The target is a DUF4250 domain-containing protein from Verrucomicrobiae, possibly a single domain of it: MNLRAFETIHPDLLPGLVNTSLRNDCEDLEDLCRTHDLDQEFVEARLGELGYAYVEGLRQFRQSPINRTGDSLPLRPSTDSTSQ

The starting design is a 63-residue minibinder: PPVGEEEVVDMILKVNELYNKGKIDEDIIEKLKNMLKKISDDIDPDIKDALKILIRLAEEKLA

Here is the predicted structure of the unmutated complex.
């Protein structure tokens, strides 16, 4: 998988593409960014706009609660984890 | 034979470029839908989901 044009990839496509690369092609987020010459903070920020955060123990991006509202349940995106 | 993961990823990246240039048409959407029908059952679900999302984005672009 080639992510060289990361900035041109539509954000909604990124979680699937990045998580697949982390699972199959790279060891972790740092390795992925090094391989594709990407800024790790930029990658995290881009997926963060979609509500995804990198979980080091899983080496995957997962949708996480919004920290600004504390312990409240996060807003439910319409198409994120299950198709309805 | 079923379409493999590498072929699906290549198509996603190609169509994303066309999406950015505003060059999505019904032929491209049909190609994506045909690919979705042909993908292997054991393909990475994250890639299958990415393809479904791209189809939705392309349809919205045309609407």

All structures and binding effects here come from computation, and none has been measured.

The binder rests its first and third helices on the target. From helix 1, Val9, Ile12 and Leu13 touch the target's Met1, Leu17 and Ile9, while Asn16 and Asn20 hydrogen-bond to the target's backbone. From helix 3, Ile53, Leu54 and Leu57 gather around the target's Leu13. The binder's Asp44 and Asp46 form salt bridges with the target's Arg23. Each design below alters the best binder so far, the incumbent, and is compared with it.

Are the swaps Val9 to Ala and Ile47 to Val likely to make the binder stickier? The old side chains touch the target's Met1 and Thr20, respectively.

Result: Yes, it is predicted to be stickier, and becomes the incumbent. Ala9 touches the target's Met1 and Thr20, Val47 meets its Gly16, and the binder's Glu5 gains a salt bridge to its Arg23. Trimming may let the helices settle closer, though neither swap can be credited alone.

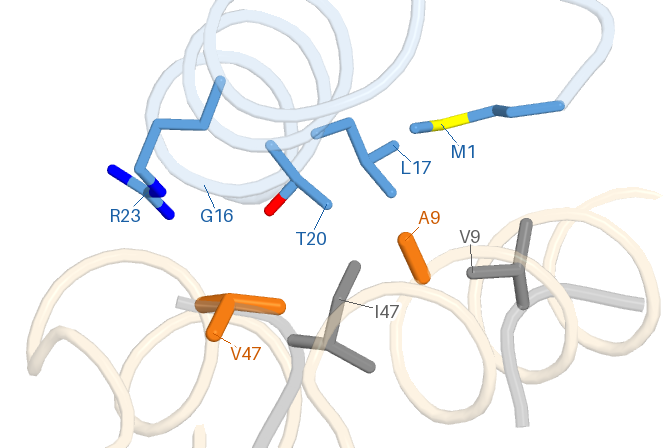
Ile47 to Val and Val9 to Ala near target Met1, Gly16 and Thr20, with old side chains gray, new ones orange and target residues blue. Only one of the repeated predictions is pictured each time, with dashes for its possible hydrogen bonds; the description keeps to bonds found in a majority of the models.

How do Asn16 to Tyr and Leu57 to Asn affect affinity? Asn16 hydrogen-bonds to the backbone of the target's Thr8 and His10, and Leu57 lies against that histidine.

Result: Predicted affinity decreases. Tyr16 keeps only the bond to His10, Asn57 makes no lasting contact, and the binder's Asn20 loses its own bond to Thr8. A ring probably cannot replace the compact amide, nor a polar group the leucine.

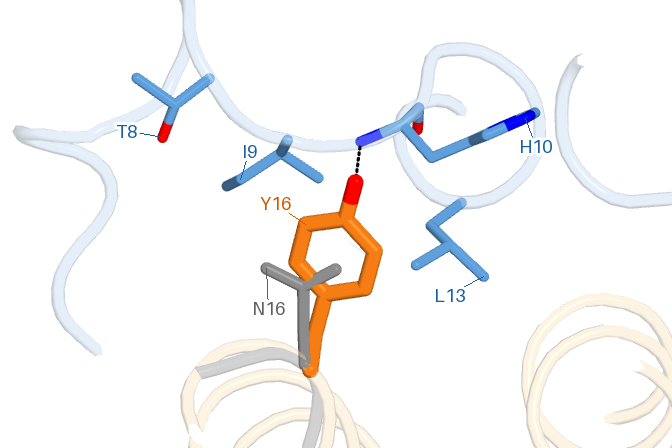
Asn16 to Tyr beside target Thr8, Ile9, His10 and Leu13, with the old binder overlaid on the new pose.

Suppose Asp10 to Glu, Asn20 to Ser and Leu54 to Ile were present. Would this be a poorer binder? Asp10 grazes the target's Met1, Asn20 bonds to its Thr8 backbone, and Leu54 touches its Leu13.

Result: No, it is modelled as about as good as before, and the incumbent stays. Glu10 bonds to Met1's backbone and Ile54 preserves the hydrophobic contact, but both bonds to Thr8 disappear. Gains and losses may cancel.

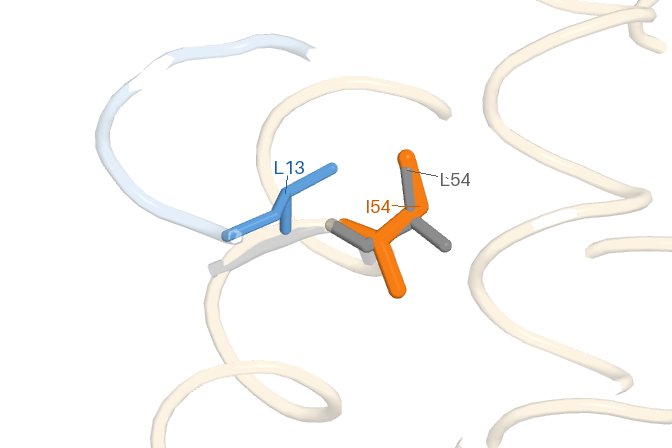
Leu54 to Ile beside target Leu13.

Would Glu5 to Thr and Asp27 to Arg make the binder stickier? Glu5 touches the target's Thr20, pairs with its Arg23 and bonds to its Asn24. Asp27, in helix 2, has no regular contact.

Result: Yes, likely stickier, and both swaps carry forward. Thr5 only brushes the target and Arg27 stays clear, but the binder's Asp44 gains a hydrogen bond to the target's Thr20, and Glu6 leaves the like-charged target Asp25. Less negative charge may help, though the swaps are not tested separately.

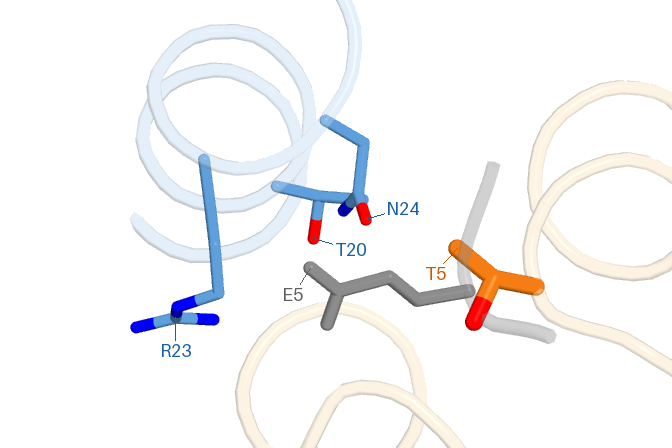
Glu5 to Thr near target Thr20, Arg23 and Asn24.

What do Lys14 to Arg, in helix 1, and Ile24 to Val, in a loop, do to affinity? Neither old residue keeps contact with the target.

Result: No effect on predicted affinity is discernible. Both replacements preserve the chemistry and remain off the interface.

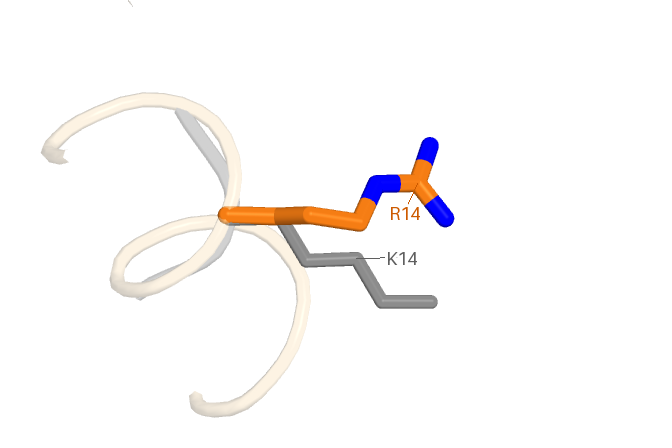
Lys14 to Arg, with no target residue close enough to draw.

With Leu13 to Asp and Leu57 to Lys, would the binder be poorer? Its Leu13 rests on the target's Ile9, and its Leu57 on the target's His10 and Leu13.

Result: Yes, far poorer by prediction, with no reliable bound arrangement. Placing charges against these largely nonpolar surfaces probably costs them their water with little in return.

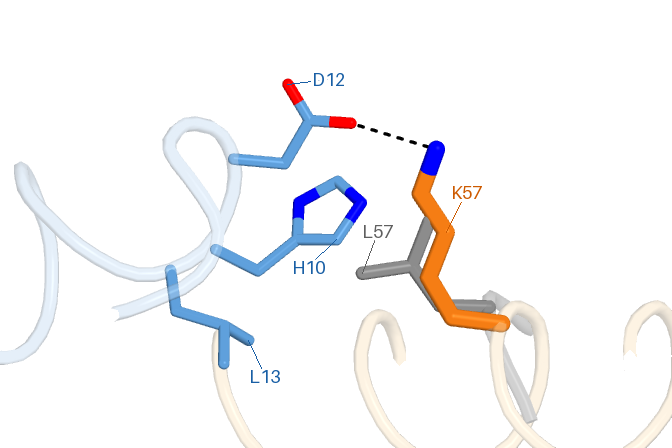
Leu57 to Lys near target His10, Asp12 and Leu13.

Are Asp10 to Glu, Asp46 to Met and Arg56 to Leu likely to add stickiness? Asp10 and Arg56 skim the target's Met1 and Asp12. Asp46 touches its Gly16 and Asn19 and pairs with its Arg23.

Result: No, the design is likely much less sticky. Glu10 and Leu56 make no lasting contact. Met46 lies on the target's Pro15, Gly16 and Asn19 but cannot form a salt bridge, and the binder's Asp44 loses its hydrogen bonds to target Thr20 and Asn24. Disruption of this polar cluster is a plausible cause.

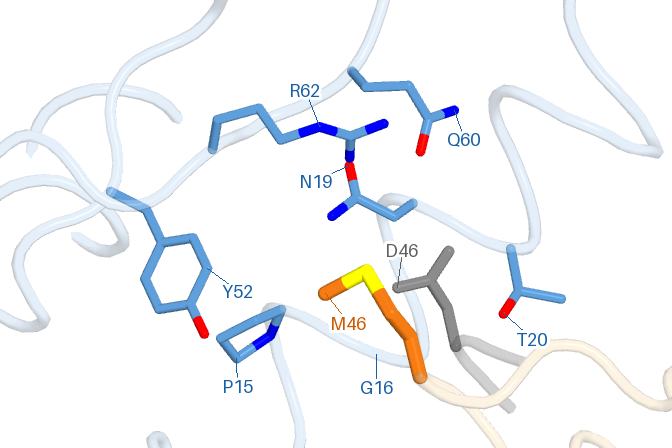
Asp46 to Met near target Pro15, Gly16, Asn19 and Thr20.

How does affinity respond to Ala9 to Gln and Val47 to Ile? Ala9 touches the target's Met1, while Val47 touches its Thr20 and bonds to it through the backbone.

Result: Predicted affinity falls sharply. Ile47 keeps the same contacts and Gln9 adds one with Thr20, while the binder's Asp44 loses its bond to that threonine. The contacts hardly explain so large a drop, but two bulkier side chains may crowd the spot.

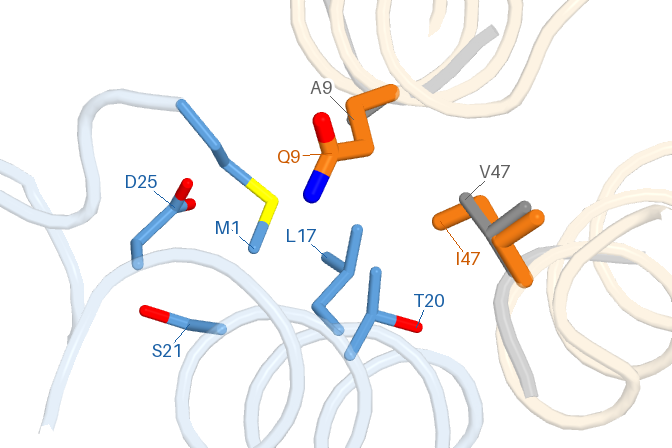
Val47 to Ile and Ala9 to Gln near target Met1, Leu17 and Thr20.

Suppose the binder carried Ala9 to Ser, Val47 to Pro and Ile53 to Ala. Would it be poorer? The old residues touch the target's Met1, its Thr20, and its Asp12 and Leu13, respectively.

Result: Yes, it is modelled as much poorer. The binder shifts, Ser9 makes only glancing contacts, and Pro47 and Ala53 lose hold. Proline lacks a backbone NH and alanine has little reach, so helix 3 probably loses two supports.

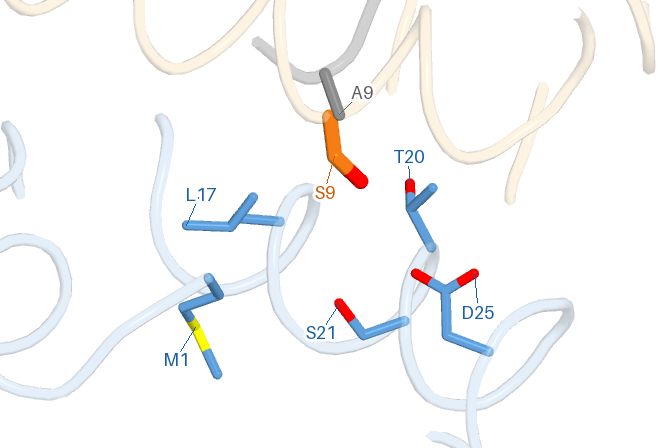
Ala9 to Ser near target Met1, Leu17, Thr20 and Ser21.

Is the binder stickier with Ile12 to Trp, Leu13 to Asn and Leu57 to Val? The originals lie against the target's Leu17, its Ile9, and its His10 and Leu13, respectively.

Result: No, it is expected to be far less sticky, and no dependable pose emerges. Added bulk at 12, polarity at 13 and shorter reach at 57 could each spoil the hydrophobic fit.

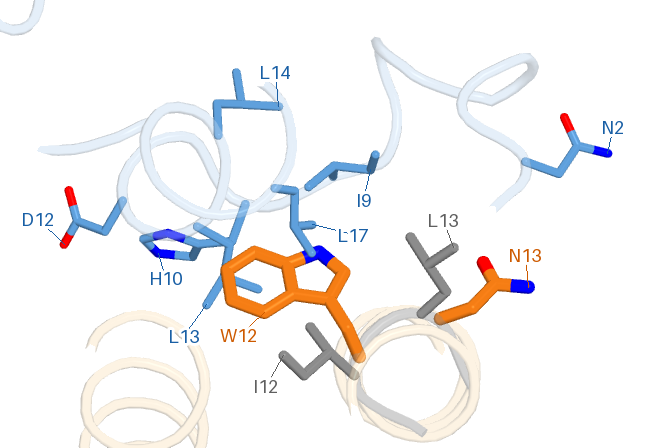
Ile12 to Trp and Leu13 to Asn near target Ile9, Leu13 and Leu17, with the variant overlaid on the earlier pose.

What is the effect of Leu13 to Glu and Asp46 to Glu on affinity? The leucine covers the target's Ile9, and the aspartate pairs with its Arg23.

Result: Computed affinity decreases greatly. Glu46 forms salt bridges with the target's Arg23 and Arg62, and Glu13 bonds to its Asn2 backbone. However, Glu13 leaves Ile9, and the binder's Asp44 and Val47 lose their bonds to target Thr20. The new polar contacts apparently cannot compensate.

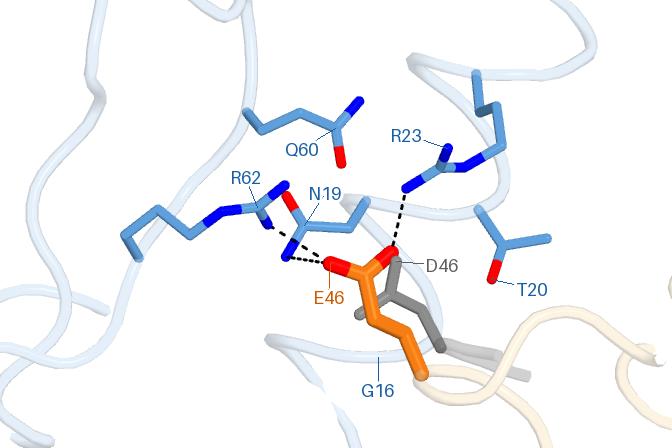
Asp46 to Glu near target Asn19, Arg23 and Arg62.

Would Asp10 to Glu, Lys23 to Leu and Ala63 to Gln leave a poorer binder? Asp10 brushes the target's Met1, and the other two, in a loop and at the chain's end, have no regular contact.

Result: No, a better one is predicted, and it becomes the incumbent. Glu10 only grazes the target's Met1 and Asn2, while Leu23 and Gln63 stay clear. The contacts do not explain the gain, and Glu10 brought no improvement in its earlier combinations.

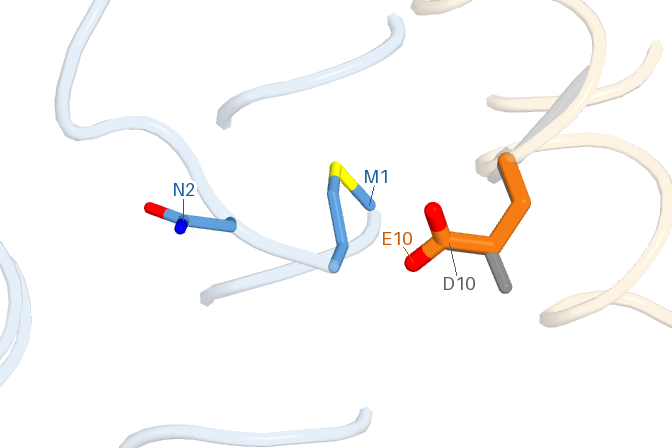
Asp10 to Glu near target Met1 and Asn2.

Are Gly4 to Ser, just before helix 1, and Leu32 to Met, in helix 2, likely to make the binder stickier? Neither position holds on to the target.

Result: No, likely less sticky. The new residues also stay off the interface, yet the binder's Leu57 loses touch with the target's Leu13. An indirect effect on the binder's fold is possible.

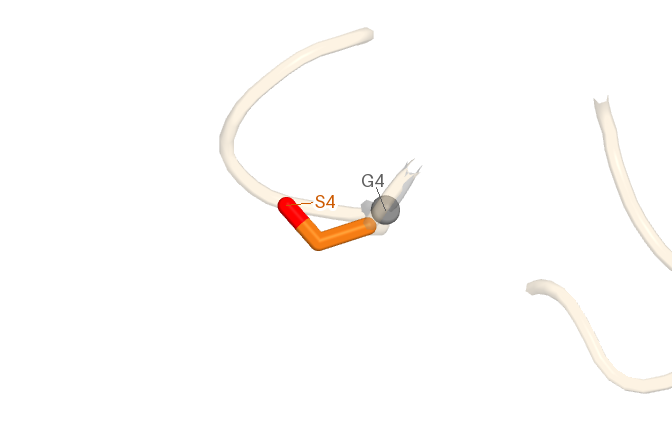
Gly4 to Ser, with no target residue close enough to draw.

How do Asn16 to Gln, Asp46 to Gln and Leu54 to Trp change affinity? The old residues bond to the target's Thr8 and His10 backbone, pair with its Arg23 and touch its Leu13, respectively.

Result: Predicted affinity drops steeply, and the binder finds no convincing placement. A longer amide may miss the backbone, Gln46 lacks the charge, and tryptophan may be too large. Their shares cannot be separated.

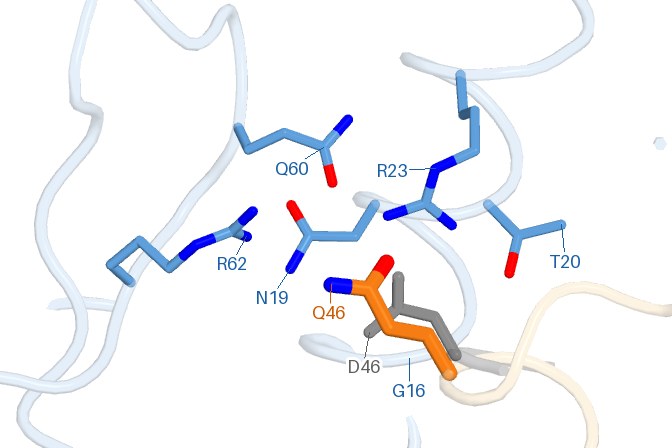
Asp46 to Gln near target Gly16, Asn19 and Arg23, with the variant overlaid on the earlier pose.

Suppose Val3 to Pro and Glu7 to Ala were present. Would the binder be poorer? Both sit near the start of helix 1, without lasting target contact.

Result: No, it is expected to be about as good. Neither replacement engages the target, which probably explains the tolerance.

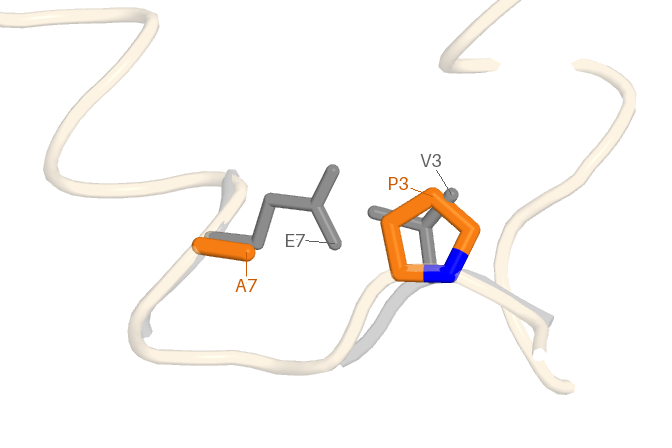
Val3 to Pro and Glu7 to Ala, with no target residue close enough to draw.

Would Lys48 to Ile and Lys61 to Arg make it stickier? Both lysines belong to helix 3 but keep no contact with the target.

Result: No, stickiness is likely unchanged. The replacements remain off the interface. The binder's Asp44 loses its bond to the target's Thr20, suggesting that this bond alone is not decisive.

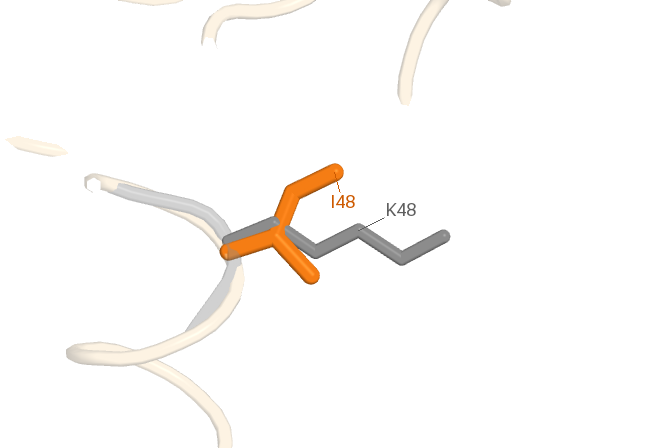
Lys48 to Ile, with the old binder overlaid on the new pose and no target residue close enough to draw.

What happens to affinity with Val3 to Pro and Lys38 to Arg? Neither the loop valine nor the helix 2 lysine regularly touches the target.

Result: Computed affinity shows no discernible change. Both new residues stay clear of the target, and arginine preserves the positive charge.

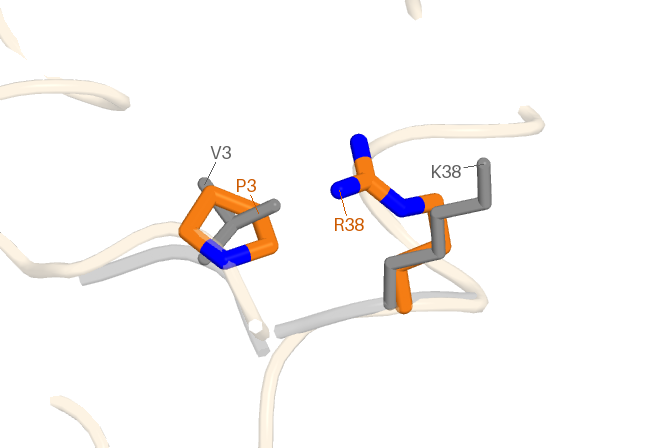
Val3 to Pro and Lys38 to Arg, with the old binder overlaid on the new pose and no target residue close enough to draw.

Would Asn20 to His, Asp46 to Ala and Leu57 to Phe give a poorer binder? Asn20 bonds to the target's Thr8 backbone, Asp46 pairs with its Arg23, and Leu57 touches its His10 and Leu13.

Result: Yes, a far poorer one is predicted. His20 keeps the backbone bond, but the binder shifts, Ala46 moves to the target's Pro15 and Tyr52, and Phe57 retains only His10. Losing the salt bridge and the leucine's fit may let it slide.

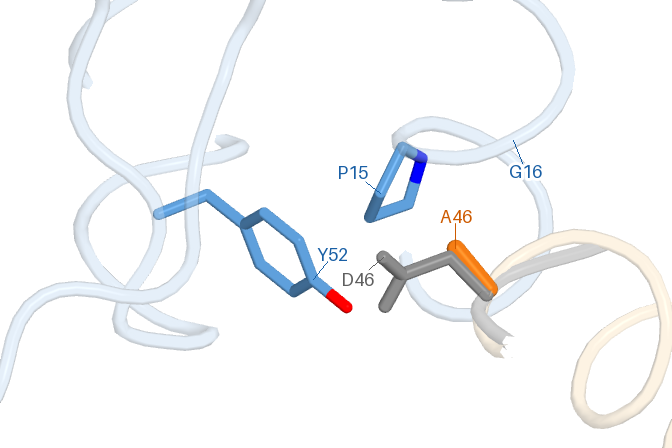
Asp46 to Ala near target Pro15, Gly16 and Tyr52, with the old binder overlaid on the new pose.

The best design overall combines Glu5 to Thr, Val9 to Ala, Asp10 to Glu, Lys23 to Leu, Asp27 to Arg, Ile47 to Val and Ala63 to Gln. It is predicted to bind far better than the start, with a confidently modelled interface: PPVGTEEVAEMILKVNELYNKGLIDERIIEKLKNMLKKISDDIDPDVKDALKILIRLAEEKLQ

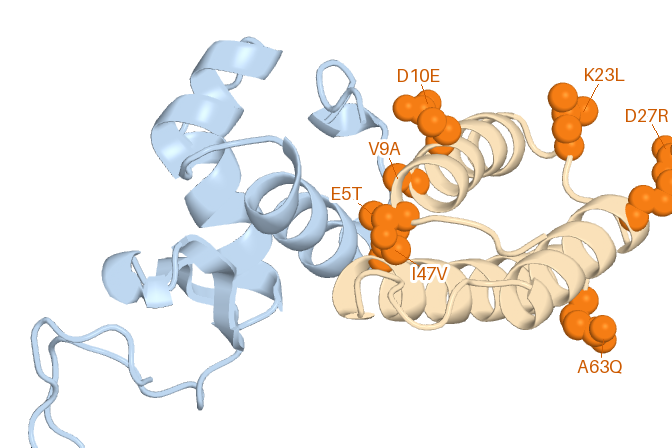
The final complex, with the target pale blue, the binder pale orange and side chains that differ from the start as orange spheres.

What does this target want from a binder? The predictions favor medium-sized aliphatic side chains at binder positions 12, 13, 53, 54 and 57, covering the target's Ile9, His10, Leu13 and Leu17. They favor Asn16 for bonding to the target's backbone, with Asn20 more negotiable, and Asp44 and Asp46 facing its Arg23. Near the target's Met1 and Thr20, they prefer the compact nonpolar pair Ala9 and Val47.

They argue against polar or charged residues at 13 and 57, large rings in the closely packed contacts, extra bulk at 9 and 47, and any of the tested replacements for Asp46, even glutamate. Positions off the interface are often tolerant, though some matter indirectly. Because every design changes several residues together, these preferences for individual positions remain inferences.